Biochemist: The target is vitamin B12-binding protein: MDQLASFGIPIFYADAKNIDEIAQSLDALAQYSPHPEQAHQAAASLRQQVDELKTRYASNSPRPVLLQFGTQPLFTSSAATLQSQVLSLCGAENIFADSPVPWPQVSREQVLVRKPQAIVISGNAQQIANVKAFWGPQLDVPVIALEEDWFNRAGPRIMLAAQSLCGQLAEIH

The starting nanobody, numbered sequentially, is: QVQLVESGGGLVQAGGSLRLSCAASGFTISKYVIYWYRQAPGKEREWVAAIPQMFDRIEYADSVKGRFTISRDNAKNTVYLQMNSLKPEDTAVYYCYVQNDDEYWGQGTQVTVSA

Structural biologist: All structures and effects on binding here are computed rather than measured.

Biochemist: Does the nanobody tolerate F55->L with R57->Y without losing affinity?

Structural biologist: Yes, predicted affinity is about unchanged, and the start remains the incumbent. The pose differs, however. Originally, in CDR2, F55 lies against target F69, Q83, W103 and N152, while R57 hydrogen-bonds to the target backbone at A16 and K17. Now L55 has no stable partner, and Y57 meets target Q49 and hydrogen-bonds to E52, so this says little about tolerance in the original pose.

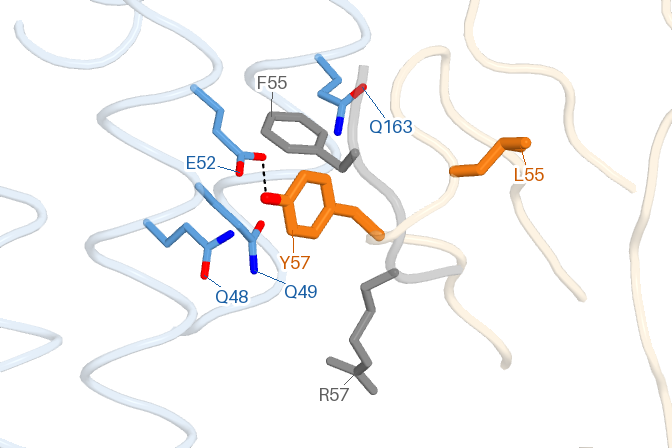
R57->Y and F55->L near target Q49 and E52, with the old binder overlaid on the new pose (old side chains gray, new orange, target blue). Dashes in these pictures mark polar contacts in a single prediction; the text counts only contacts that most of the models share.

Biochemist: Would swapping the incumbent for the Y35->F, E59->F candidate improve our hit?

Structural biologist: No, it is a large predicted setback, with no reliable pose. In CDR1, phenylalanine lacks the hydroxyl that lets Y35 hydrogen-bond to the backbone of target W103. In CDR2, a bulky ring replaces E59 beside target P102 and W103. Either could be responsible.

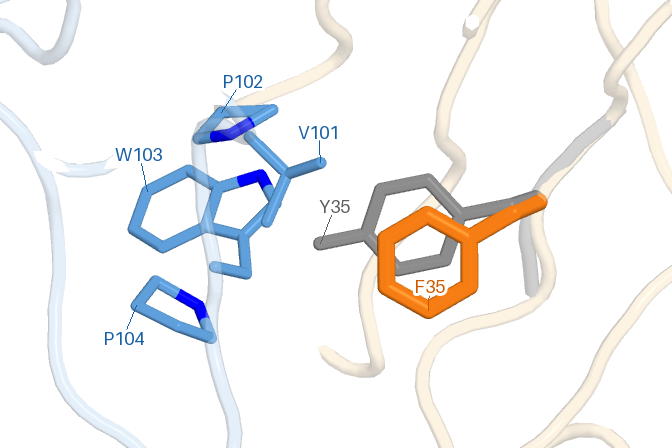
Y35->F overlaid on the incumbent's pose, with target V101, P102 and W103.

Biochemist: Does binding get worse or better with Y35->F and F55->S?

Structural biologist: Much worse, the prediction says, and no convincing complex emerges. The same hydroxyl is missing, and little serine probably cannot cover target F69 and W103 as the nanobody's F55 does.

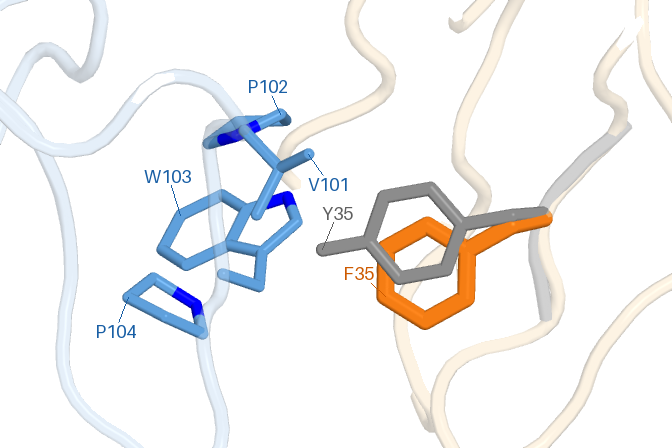
Y35->F beside target V101 through P104, placed on the incumbent's pose.

Biochemist: Consider A50->Y with D101->K. Does that raise, lower or preserve binding?

Structural biologist: It lowers predicted binding sharply, leaving the pose uncertain. A50 in CDR2 only grazes target P102 and W103, as D101 in CDR3 does target Q72 and Q105. Such light contacts explain little, though crowding by tyrosine or the charge reversal might matter.

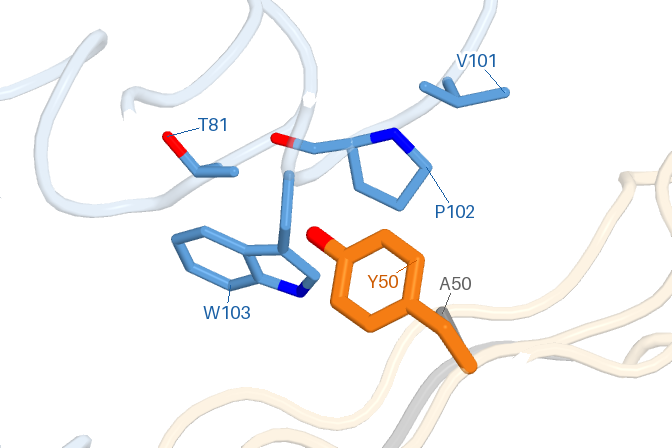
A50->Y superimposed on the incumbent's pose, near target T81, P102 and W103.

Biochemist: Can P52->L with F55->K be regarded as beneficial?

Structural biologist: No, it is modelled as highly detrimental, without a dependable pose. Both original CDR2 residues rest against target W103. Losing proline may loosen the loop, while lysine would bring charge to a largely aromatic patch.

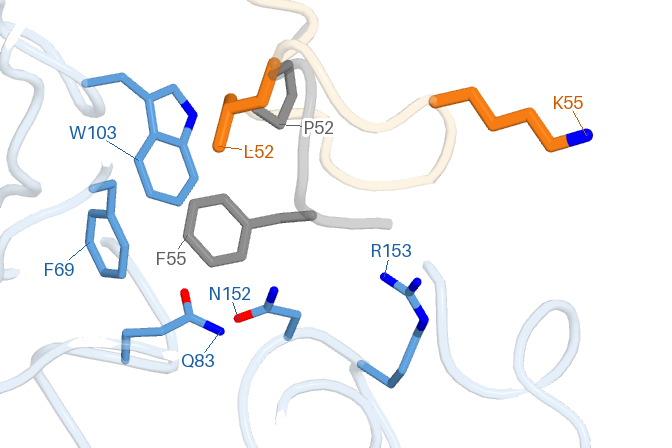
F55->K and P52->L laid onto the incumbent's pose, with target F69, W103 and N152.

Biochemist: Where does the M54->F, E59->L candidate stand relative to the incumbent?

Structural biologist: Far ahead in predicted binding, so it becomes the incumbent. In CDR2, M54 reaches only target F69, whereas F54 also reaches F75 and W103. L59 keeps glutamate's contacts with target P102 and W103, without holding a charge against their rings. Elsewhere, nanobody Y32 gains target F75 and R57 gains A14 and N152, though a few other contacts lapse. Better hydrophobic matching is plausible, but neither mutation can take sole credit.

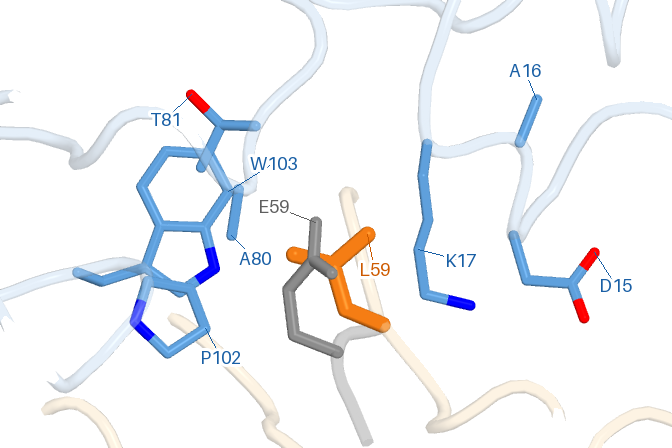
E59->L among target K17, T81, P102 and W103.

Biochemist: Is V33->P tolerated without loss of affinity?

Structural biologist: No, computed affinity falls. This CDR1 position still touches target F75 and W103, but its neighbours adjust: nanobody F54 loses W103 and R57 loses target A14 and N152, while Y35, A50 and Q99 gain contacts. Proline's constrained backbone may shift the fit unfavorably.

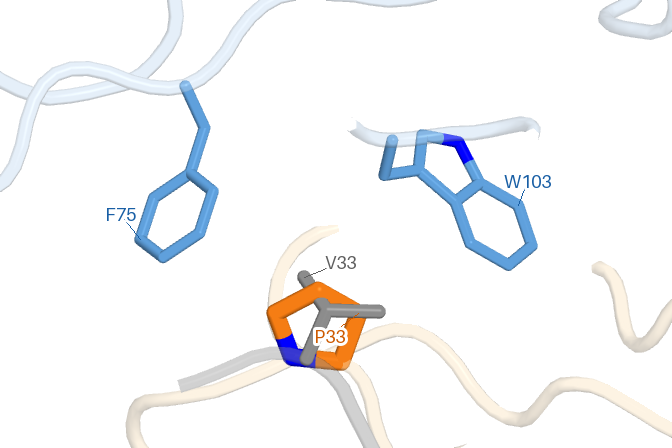
V33->P beside target F75 and W103.

Biochemist: Would adopting Q53->S improve our hit?

Structural biologist: Yes, it is a predicted improvement and is carried forward. Q53 in CDR2 has no persistent target partner, serine merely brushes target F75, and nanobody R57 loses target N152. The contacts do not explain the gain.

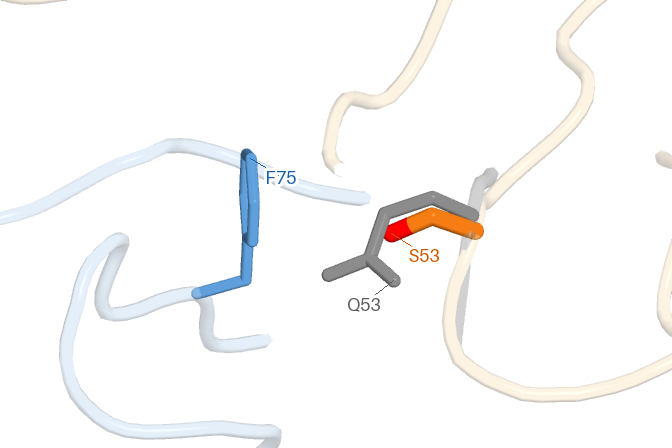
Q53->S near target F75.

Biochemist: Is binding worse or better with K31->R and Q99->R?

Structural biologist: Much worse, by prediction, with no trustworthy pose. K31 in CDR1 only skims target P73 and F75, but Q99 in CDR3 hydrogen-bonds to the backbone of target Q105. A longer, charged arginine may not fit there, although that mutation is not isolated.

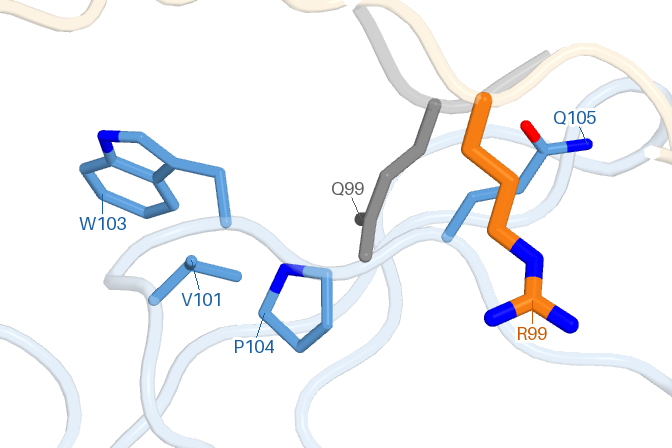
Q99->R with target W103, P104 and Q105.

Biochemist: Take F55->Y with D101->S. Is binding raised, lowered or preserved?

Structural biologist: Greatly lowered in the model. F55 nestles against target F69, W103 and N152, whereas tyrosine retains only a faint touch on N152, perhaps because its hydroxyl is hard to accommodate. The incumbent's D101 hydrogen-bonds to target Q105 through both backbone and side chain, while serine hardly reaches it. Both loops thus lose contacts.

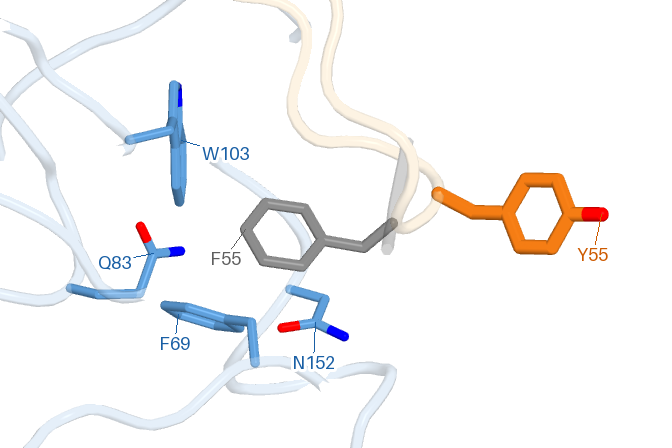
F55->Y with target F69, Q83, W103 and N152.

Biochemist: Is F54->E with L59->V beneficial for engaging the target?

Structural biologist: No, it is expected to be very detrimental, and the pose is unresolved. Glutamate would put a charge against target F69, F75 and W103. Valine may be too short to match leucine's reach to target K17, P102 and W103.

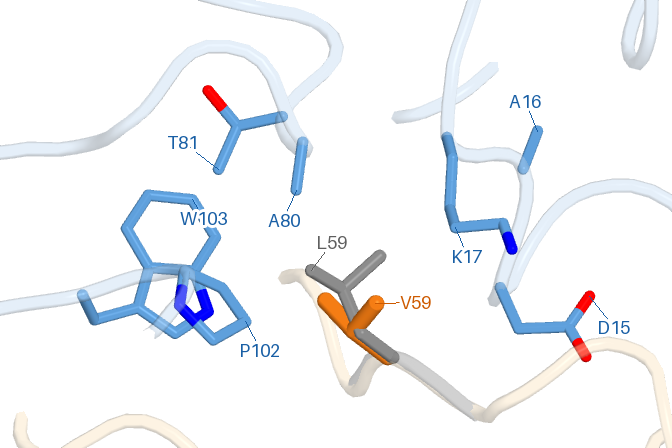
L59->V set on the incumbent's pose, near target K17, P102 and W103.

Biochemist: Where does V33->A with Y35->N stand against the incumbent?

Structural biologist: Far behind in computed binding, with no credible placement. Both CDR1 side chains shrink. Alanine would cover less of target F75 and W103, and asparagine probably cannot both span target V101 and P102 and reach the W103 backbone.

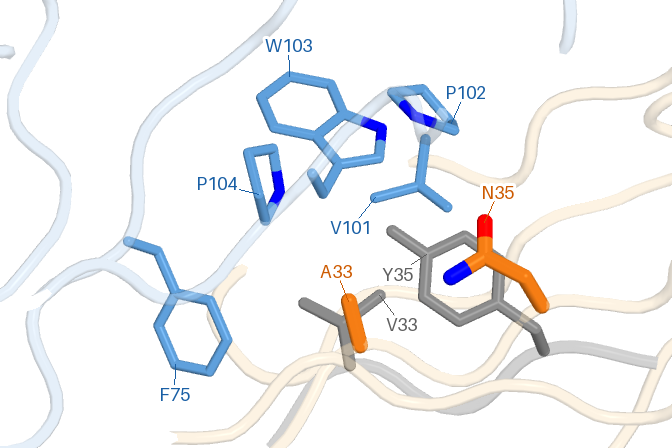
Y35->N and V33->A with target F75, V101, P102 and W103.

Biochemist: Are F55->L and L59->F tolerated together?

Structural biologist: No, predicted affinity drops steeply, and no clear pose is found. Leucine replaces the ring against target F69, W103 and N152, while a ring replaces leucine beside target K17 and P102. Both positions stay hydrophobic, which suggests that shape matters too.

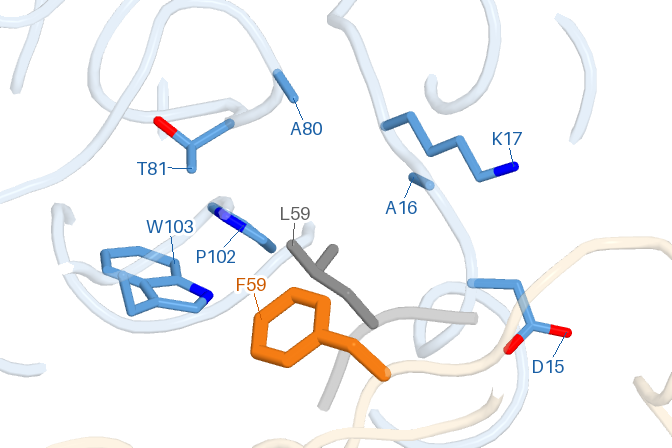
L59->F near target K17, P102 and W103.

Biochemist: Would switching to Y32->D with V33->A improve our hit?

Structural biologist: No, that is a major modelled setback, without a settled pose. In CDR1, Y32 covers target P73 and F75, and V33 meets F75 and W103. Aspartate and alanine offer those rings less nonpolar surface, a likely cost.

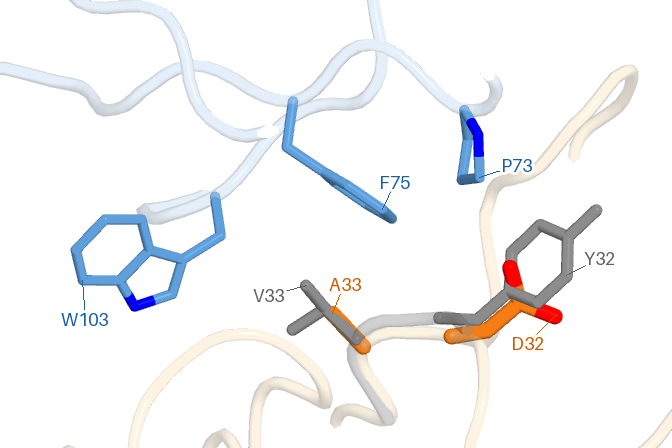
Y32->D and V33->A with target P73, F75 and W103.

Biochemist: Does binding get worse or better with Y32->W and R57->G?

Structural biologist: Better, according to the prediction, making this the incumbent. The larger W32 keeps target P73 and F75 and adds Q105. Position 57 gives up arginine's hydrogen bond to the target A16 backbone and its contact with A154, but glycine's own backbone hydrogen-bonds to target W103. The broader ring, a closer approach by CDR2, or both may help.

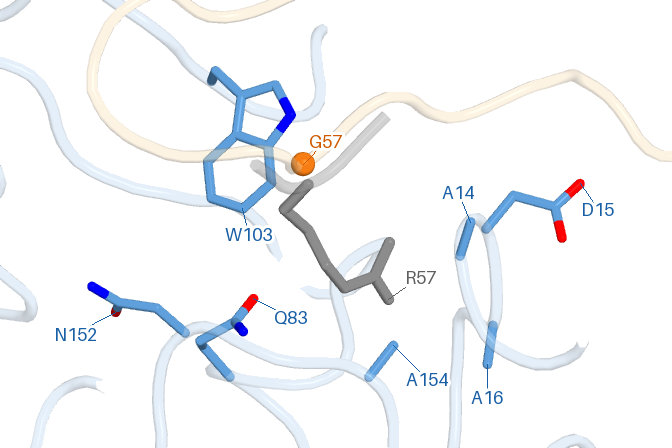
R57->G with target A16, W103 and A154.

Biochemist: Which design is best overall?

Structural biologist: The one carrying Y32->W, Q53->S, M54->F, R57->G and E59->L. Its predicted binding is far better than the start's, and its interface is modelled with confidence: QVQLVESGGGLVQAGGSLRLSCAASGFTISKWVIYWYRQAPGKEREWVAAIPSFFDGILYADSVKGRFTISRDNAKNTVYLQMNSLKPEDTAVYYCYVQNDDEYWGQGTQVTVSA

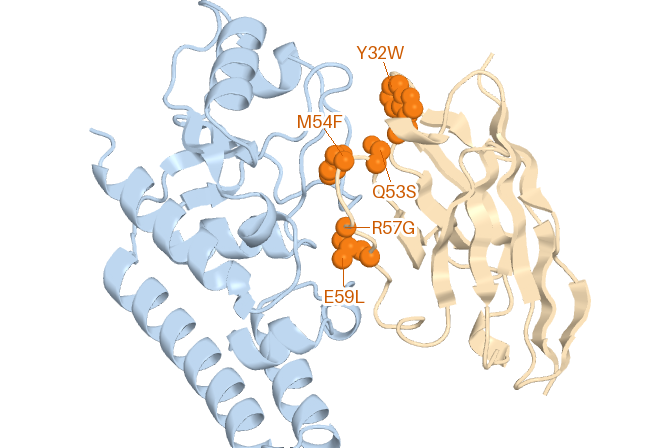
The whole final complex, with the target pale blue, the nanobody pale orange and side chains that differ from the start as orange spheres.

Biochemist: What does this target want from a binder?

Structural biologist: The predictions favor well-fitted nonpolar cover for target W103 and the nearby F69, P73, F75 and P102. On the nanobody, that means aromatics at 32, 54 and 55, valine at 33, proline at 52 and leucine at 59, with small residues at 53 and 57.

They also favor keeping hydrogen bonds from nanobody Y35 and the G57 backbone to target W103, and from Q99 and D101 to target Q105. In the framework, D62 and K65 form salt bridges with target K17 and E21 respectively, though no candidate tests them.

They disfavor proline at 33 and, in this pose, charge at 32, 54 or 55, shrinking 33, phenylalanine at 59, and replacing Y35, F55, Q99 or D101. Apart from the proline, those warnings come from paired mutations, so each is tentative on its own.